# Fitting a nanobody to the YjdM C-terminal domain

How can a binder grip a surface where acidic and basic side chains sit beside small hydrophobic ones? Burying a charge without a partner is costly, yet exposed nonpolar patches reward close cover. This site on a bacterial YjdM C-terminal domain-containing protein poses both problems.

Target: MSVLMIYKERACAPHMRQERNDVTDEIIVKDSNGARLADGDDVTLIKDLKVKGTSETLKRGTLVRNIRLTDAPGEIECSTKQVKGLVLKTEFLKKA

Starting nanobody: QVQLQESGGGLVQAGGSLRLSCAASGRTDDIIAMGWFRQAPGKEREFVAAIYWMVGYTKYVDSVKGRFTISRDNSKNTVYLEMNSLKPEDTAVYYCGARTELYPGRPGYGKYDYWGQGTQVTVSS

Folding the sequences together gives this model.
Amino acid sequence: MSVLMIYKERACAPHMRQERNDVTDEIIVKDSNGARLADGDDVTLIKDLKVKGTSETLKRGTLVRNIRLTDAPGEIECSTKQVKGLVLKTEFLKKA
Amino acid sequence: QVQLQESGGGLVQAGGSLRLSCAASGRTDDIIAMGWFRQAPGKEREFVAAIYWMVGYTKYVDSVKGRFTISRDNSKNTVYLEMNSLKPEDTAVYYCGARTELYPGRPGYGKYDYWGQGTQVTVSS
């Protein structure tokens, strides 16, 4: 049963990647060290970051709590006391 | 709560341009991001563009990149969608959305709390 189903999907798509039949469309978000990030994780900054659109600078080592993943693999959403709705690049983050 | 009103839709020839506006009122200080969605007859509502309110970070669906620009005017609580190089396939009712929370489960640009009534955009050949 399962073998026939797998074979049928491969046979129906000479270019198998056309429909993306498996679940590998899941986006994996990783911190600067390659550690996987998930909703609700806490992270720290590995460098000072100036927050565009504000006068705020987030210092290296600042803890940012309760992050949210987006549909884009290089970023996360979060909020600080100063900035509601901030997007940070994961290359500047380390999982806490 | 938040109320949203779209404007700026209309009939335009292919290759033309339109600018949509969405004015927010009510408890607008809770807004984290605003966005544009569209729905063609018989199709599901699809994401077009979003902007994070405080920092101005923008996101777009691939099919409109380079043609559409989302922007905001915080002093008027208004978001805009500049649509250039319009194609017949851009024909749809365009809805403005606002979100006031960060949702788990990768809502990204797809889960919004408040919606406007929509404005029709029709692109003819």

All structures and binding changes here are a computational model's predictions rather than observations. Numbering runs sequentially along each chain, without an antibody scheme. Mutations are always in the binder, and each mutant is made from and compared with the baseline, the best design so far.

## Tyr52→Glu/Tyr103→Met/Gly105→Asn

Q: Tyr52 hydrogen-bonds to target Glu77 and covers Gly85 and Val87. Tyr103 grazes target Arg68, and Gly105's backbone bonds to target Asp39. What follows when all three change?

A: Predicted affinity decreases sharply, and no reliable pose emerges. Placing a carboxylate beside target Glu77 may cause repulsion, though any of the mutations could contribute.

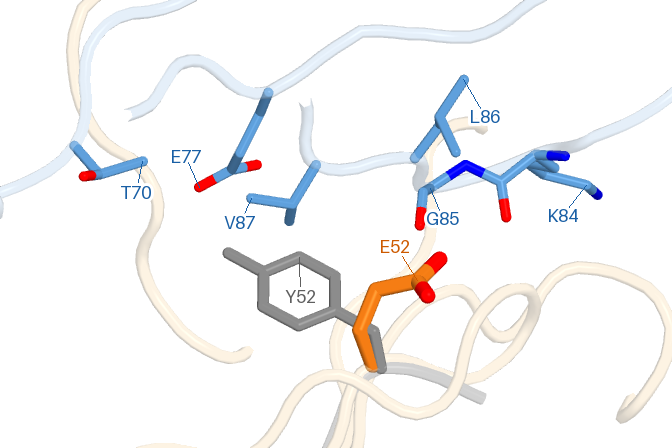
Tyr52→Glu overlaid on the baseline pose near target Glu77, Gly85 and Val87, with the old side chain gray, the new one orange and target residues blue. Dashes in these pictures mark polar contacts in a single prediction; the discussion ignores those that don't recur across predictions.

## Ile32→His/Tyr109→Leu

Q: Ile32 brushes target Lys84 and Gly85, while Tyr109 rests against target Asp71. How do histidine and leucine fare?

A: This is expected to be a much weaker binder, with no dependable placement. Leucine lacks tyrosine's flat face and polar tip, which may matter beside an aspartate, but His32 could also be responsible.

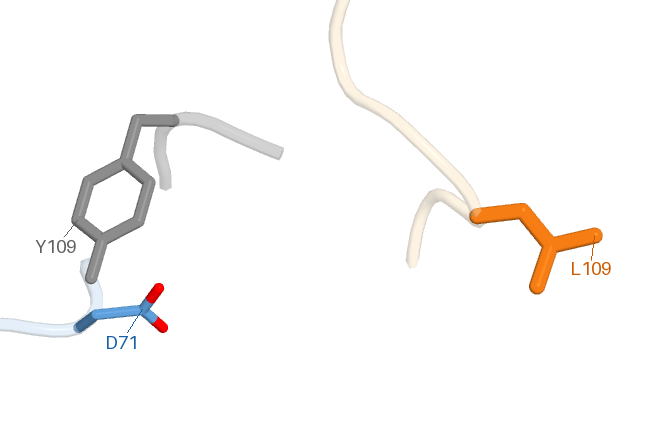
Tyr109→Leu overlaid on the baseline pose beside target Asp71.

## Lys59→Phe/Leu102→Phe

Q: Lys59 forms a salt bridge with target Glu75, and Leu102 lies against target Glu77 and Cys78. What do two phenylalanines do?

A: The modelled interface deteriorates greatly, leaving the pose uncertain. Phe59 cannot pair with a charge, and Phe102 may fit poorly in leucine's space.

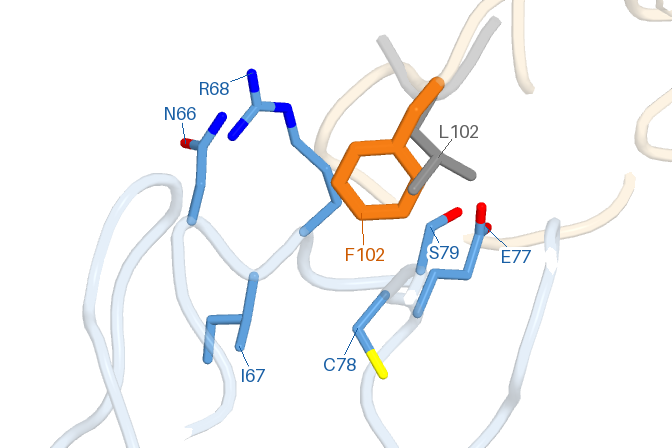
Leu102→Phe overlaid on the baseline pose near target Arg68, Glu77 and Cys78.

## Tyr52→Phe/Arg99→Tyr

Q: Tyr52 and Arg99 both engage target Glu77, by hydrogen bond and salt bridge respectively. What comes of replacing them?

A: Predicted affinity decreases steeply, and the model cannot settle on a pose. Target Glu77 may be left without adequate polar partners; the two mutations' effects cannot be separated here.

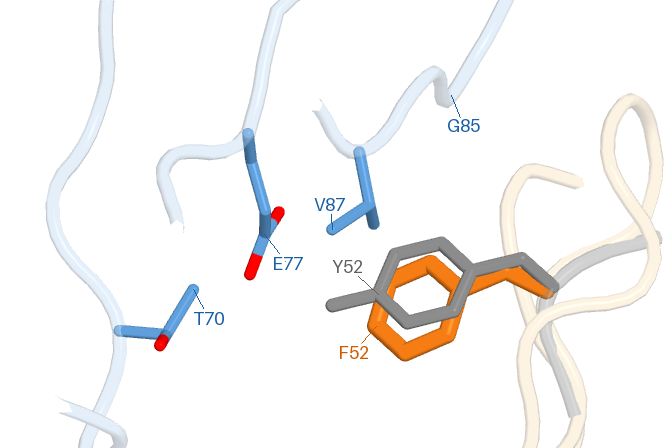
Tyr52→Phe overlaid on the baseline pose near target Glu77, Gly85 and Val87.

## Tyr52→Pro/Arg99→Thr

Q: How do smaller residues serve at these same positions, which face target Glu77?

A: A far weaker binder is expected, again without a trustworthy pose. Threonine cannot supply the salt bridge, while proline removes the aromatic ring and may distort CDR2.

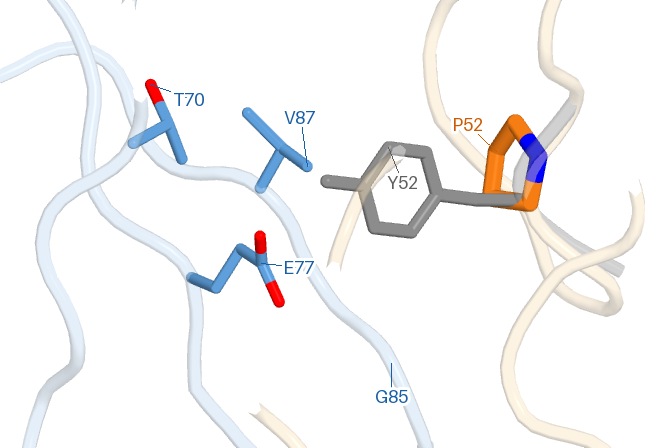
Tyr52→Pro overlaid on the baseline pose near target Glu77, Gly85 and Val87.

## Tyr57→Lys/Tyr109→Gly

Q: Tyr57 hydrogen-bonds to target Glu75 and covers Val87; Tyr109 meets target Asp71. What happens with lysine and glycine?

A: The modelled interface deteriorates, and the binding geometry is unresolved. Lysine could pair with the glutamate, but that may not repay the loss of both rings.

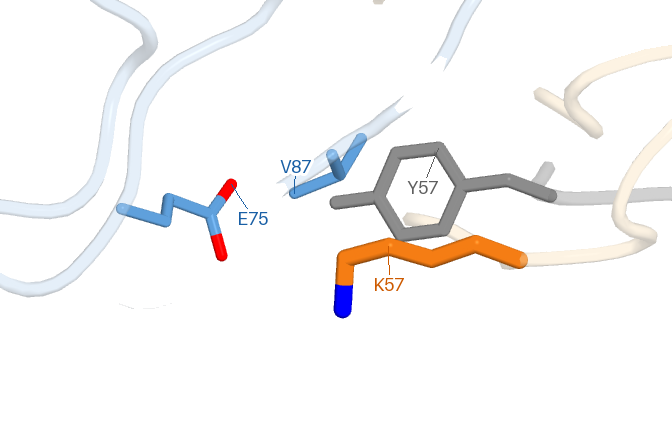
Tyr57→Lys near target Glu75 and Val87.

## Pro104→Gly/Tyr109→Trp

Q: In CDR3, Pro104 sits against target Asp39 and Arg68, and Tyr109 against target Asp71. What do glycine and tryptophan bring?

A: Predicted affinity increases, making this the baseline. In a shifted pose, Gly104's backbone hydrogen-bonds to target Glu77, Trp109 makes no consistent contact, and binder Arg106 leaves target Ile27. Glycine's flexibility and free backbone NH may help the loop settle, though neither mutation is tested alone.

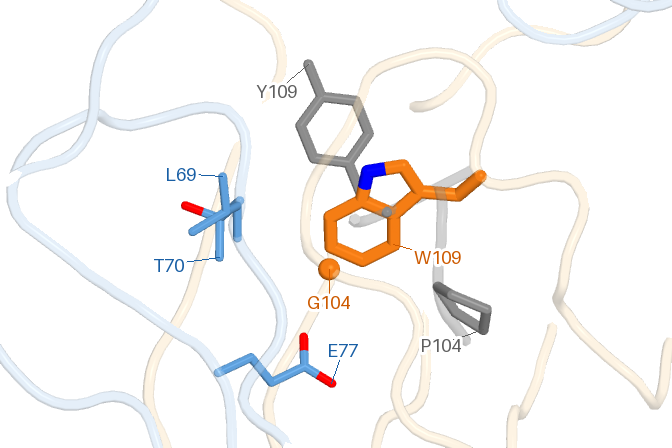
Pro104→Gly/Tyr109→Trp near target Leu69, Thr70 and Glu77, with the old binder overlaid on the new pose.

## Val55→Thr/Pro107→His/Gly110→Leu

Q: Val55 skims the target patch around Val51 and Leu86, Pro107 grazes target Asp71, and Gly110 has no regular partner. How does this triple mutant compare?

A: It is expected to be a stronger binder and becomes the baseline. His107 hydrogen-bonds to target Asp71, while Thr55 and Leu110 make only light contact. As the pose moves, binder Trp109 reaches target Thr70, binder Glu44 meets target Met5, and binder Asp29's backbone bonds to target Lys84. Binder Lys59 loses a salt bridge to target Asp71. The benefit may come from this overall reseating.

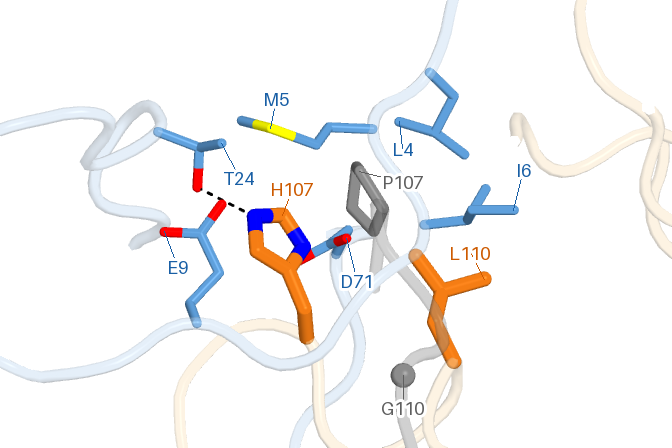
Pro107→His/Gly110→Leu near target Met5 and Asp71, with the old binder overlaid on the new pose.

## Thr55→Trp/Gly104→Trp

Q: Thr55 lightly meets target Val51 and Leu86; Gly104 now just brushes target Asp39 and Arg68. What does tryptophan do at both?

A: Predicted affinity decreases substantially. Trp55 covers target Val51, Leu86 and Val87 and bonds to Gly85's backbone, while Trp104 lies against target Asp39, Gly40 and Arg68. The pose shifts, however, and the binder's Glu44 and His107 contacts disappear. The added bulk may disturb the wider fit.

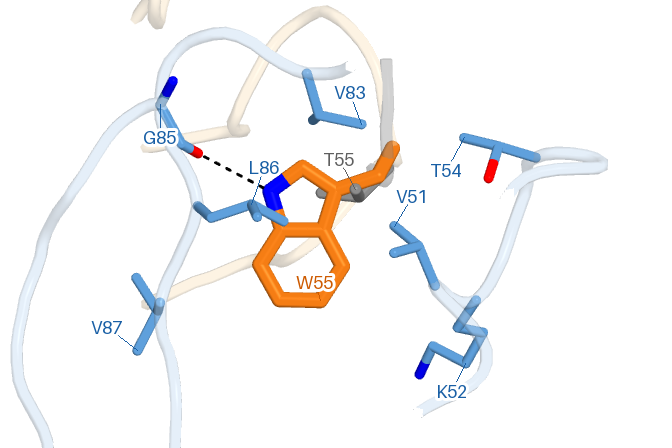
Thr55→Trp near target Val51, Gly85, Leu86 and Val87.

## Tyr52→Gln/Trp109→Tyr

Q: Tyr52 bonds to target Glu77 and covers Gly85 and Val87. Trp109 lies over target Thr70 and Asp71, hydrogen-bonding to the latter. How do glutamine and tyrosine compare?

A: The modelled interface deteriorates markedly. Both hydrogen bonds survive, but Gln52 no longer packs against target Glu77, Tyr109 leaves target Thr70, and the binder's Glu44 and His107 contacts vanish. Keeping the hydrogen bond at 52 may not make up for losing the ring.

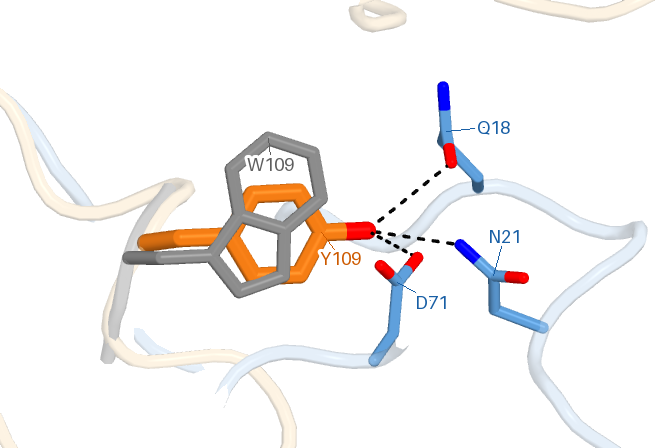
Trp109→Tyr near target Asp71, with the old binder overlaid on the new pose.

## Thr55→Ile/Trp109→Tyr

Q: Thr55 sits loosely by target Val51 and Leu86, and Trp109 covers target Thr70 and Asp71. What about isoleucine and tyrosine?

A: Predicted affinity is essentially unchanged, so the baseline stays. Ile55 nestles against target Leu86 and Val87, and Tyr109 keeps the packing without the hydrogen bond. Binder Leu102 gains a backbone bond to target Arg68, while binder Asp29 and His107 lose their hydrogen bonds. Gains and losses seem to cancel.

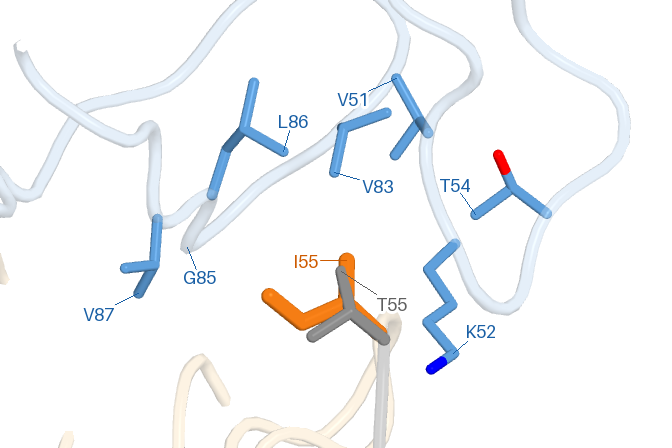
Thr55→Ile near target Val51, Leu86 and Val87.

## Met54→Tyr/Leu102→Phe/Trp109→Lys

Q: Met54 rests on target Val83 and Lys84, Leu102 on target Glu77 and Cys78, and Trp109 on target Thr70 and Asp71. What results from changing all three?

A: The mutant is expected to be a much weaker binder. Tyr54 and Lys109 only graze the target, and Phe102 has no lasting contact. Packing erodes at every mutated position, probably reflecting poorer shape matching, and lysine forms no salt bridge to compensate.

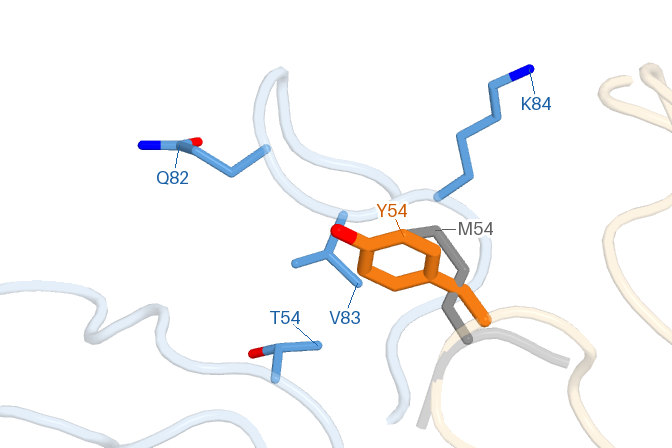
Met54→Tyr near target Val83 and Lys84.

## Tyr57→Arg/Leu102→Met

Q: Tyr57 bonds to target Glu75 and covers Val87, while Leu102 contacts target Glu77 and Cys78. How do arginine and methionine perform?

A: Predicted affinity decreases. Arg57 forms a salt bridge with target Glu75, and Met102 keeps leucine's packing while adding a backbone bond to target Arg68. However, binder Lys59 trades target Glu75 for Asp71, and binder Ile32 leaves target Lys84. The new salt bridge may merely displace an existing one.

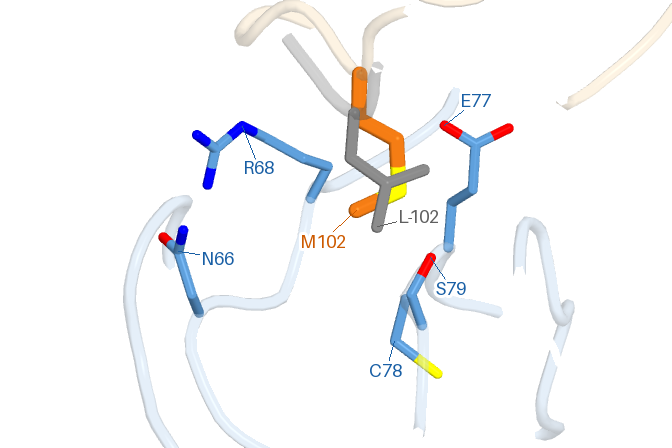
Leu102→Met near target Arg68, Glu77 and Cys78.

## Ile32→Ser/Tyr57→Phe

Q: Ile32 leans on target Lys84, and Tyr57's hydroxyl bonds to target Glu75. What follows with serine and phenylalanine?

A: The modelled interface deteriorates severely. Ser32 still meets target Lys84 and Phe57 still covers target Val87, but the Glu75 hydrogen bond is gone, as are those from binder Asp29 and His107. The missing hydroxyl is a plausible cause, alongside serine's smaller nonpolar surface.

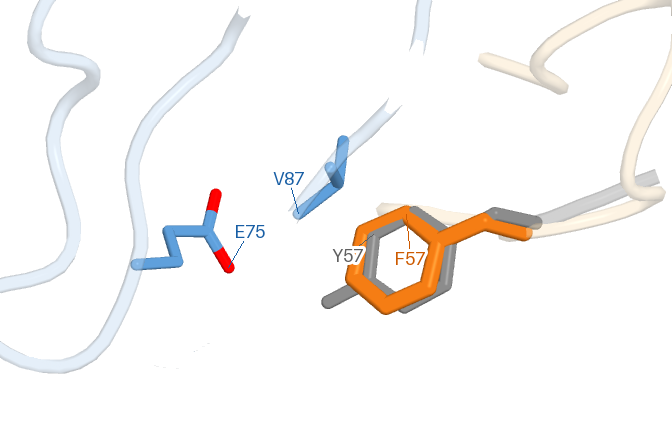
Tyr57→Phe near target Glu75 and Val87.

## Tyr52→Thr/Lys111→Trp

Q: Tyr52 spans target Glu77, Gly85 and Val87, whereas Lys111 has no stable partner. What do threonine and tryptophan change?

A: A considerably weaker binder is expected. Trp111 finds target Lys8, but Thr52 loses target Glu77 and scarcely reaches Gly85 and Val87. Binder His107 and Trp109 also stop hydrogen-bonding to target Asp71. A peripheral contact apparently cannot offset these losses.

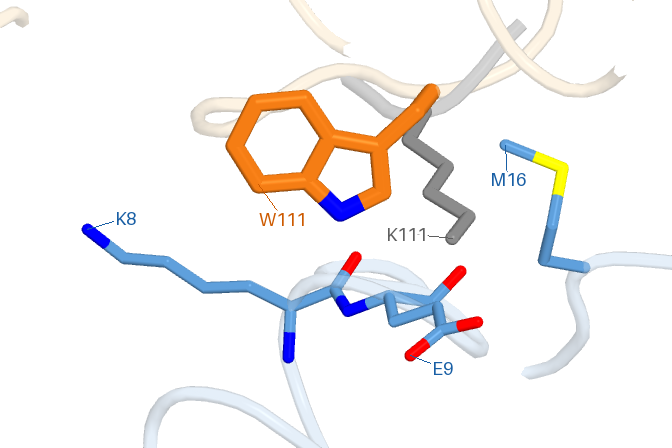
Lys111→Trp near target Lys8, with the old binder overlaid on the new pose.

## Thr55→Trp/Leu102→Asn

Q: Thr55 brushes the target patch around Val51, and Leu102 lies against target Glu77 and Cys78. How does this pairing fare?

A: Predicted affinity decreases greatly, with no credible pose. Tryptophan may crowd position 55, and asparagine gives up leucine's nonpolar cover.

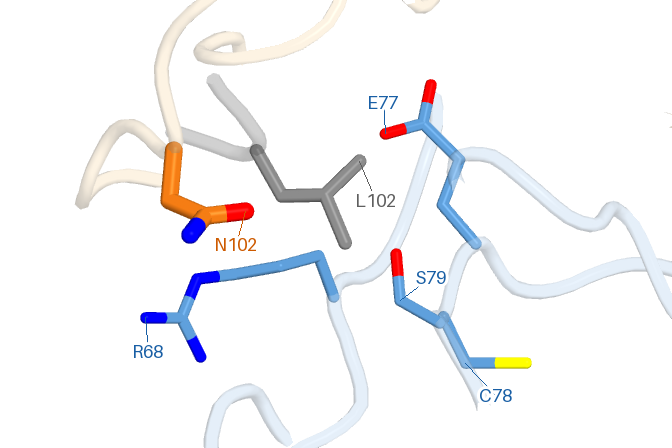
Leu102→Asn overlaid on the baseline pose near target Arg68, Glu77 and Cys78.

## Tyr52→Phe/Trp109→Tyr

Q: Tyr52 covers target Glu77, Gly85 and Val87; Trp109 covers target Thr70 and Asp71. Each also makes a hydrogen bond. What happens with these related rings?

A: The modelled interface improves, and this mutant becomes the baseline. Both rings keep the packing without the hydrogen bonds. Binder Leu102 gains a backbone bond to target Arg68, while the binder's Glu44 and His107 contacts lapse.

The Tyr52→Gln/Trp109→Tyr mutant differs only at 52, so the model clearly prefers phenylalanine to glutamine there. The ring seems to matter more than the hydroxyl, which suggests that losing Arg99 drove the earlier Tyr52→Phe/Arg99→Tyr result.

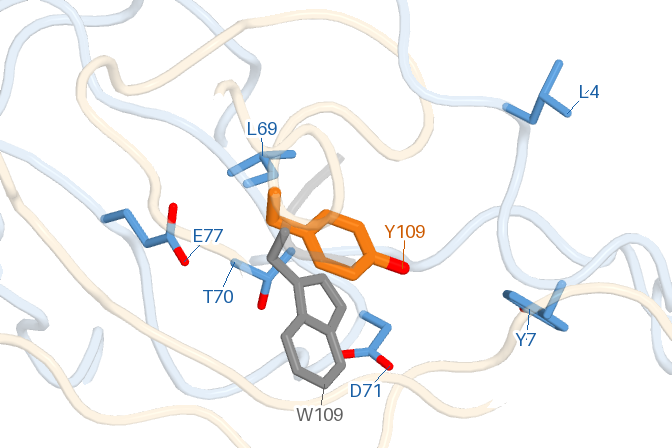
Trp109→Tyr near target Thr70 and Asp71.

## Phe52→Asn/Thr55→Ser/Arg99→Asn

Q: Phe52 lies across target Glu77, Gly85 and Val87, Thr55 skims the neighbouring patch, and Arg99 pairs with target Glu77. What do small polar residues offer?

A: Predicted affinity decreases drastically, and the binder cannot be placed with confidence. Removing both the ring and the positive charge beside target Glu77 is the likely reason.

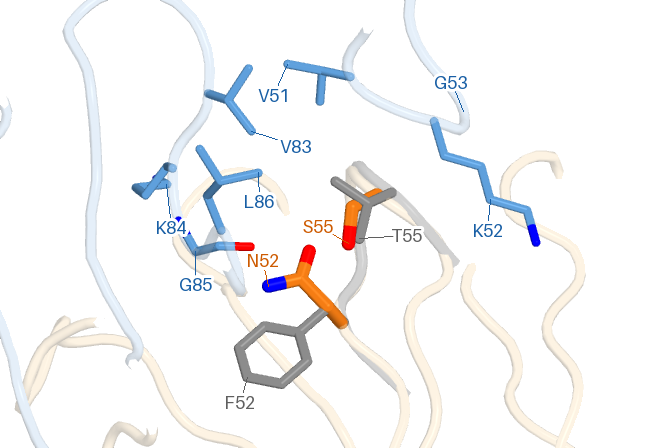
Phe52→Asn/Thr55→Ser overlaid on the baseline pose near target Val51, Gly85 and Leu86.

## What the target wants

The best design carries Tyr52→Phe/Val55→Thr/Pro104→Gly/Pro107→His/Gly110→Leu, with tyrosine restored at 109. It has a confidently modelled interface and is expected to be a far stronger binder than the starting nanobody.

Final nanobody: QVQLQESGGGLVQAGGSLRLSCAASGRTDDIIAMGWFRQAPGKEREFVAAIFWMTGYTKYVDSVKGRFTISRDNSKNTVYLEMNSLKPEDTAVYYCGARTELYGGRHGYLKYDYWGQGTQVTVSS

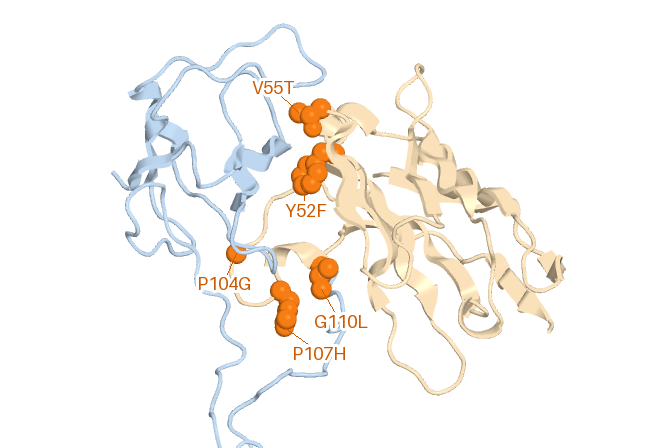
The final complex, with the target pale blue, the binder pale orange and side chains that differ from the start as orange spheres.

The predictions favor aromatic cover flanked by matched charges, although mutations made together leave individual roles partly uncertain. Binder position 52 suits a ring, such as phenylalanine, over target Glu77, Gly85 and Val87. Arg99 supplies a positive partner for target Glu77, while Lys59 and the hydroxyl of Tyr57 serve target Glu75.

Around this core, the model favors nonpolar Ile32 and Met54 by target Lys84, Leu102 against target Cys78, and an aromatic residue at 109 over target Thr70 and Asp71. Backbone hydrogen bonds from binder Asp29, Leu102 and Gly105 reach target Lys84, Arg68 and Asp39 respectively. Glycine at 104 and a modest side chain at 55 fit this arrangement.

The predictions argue against nonaromatic residues at 52 or 109, replacing Arg99 or Tyr57, tryptophan at 55 or 104, and phenylalanine or asparagine at 102. They favor preserving the overall fit over adding a contact that displaces others.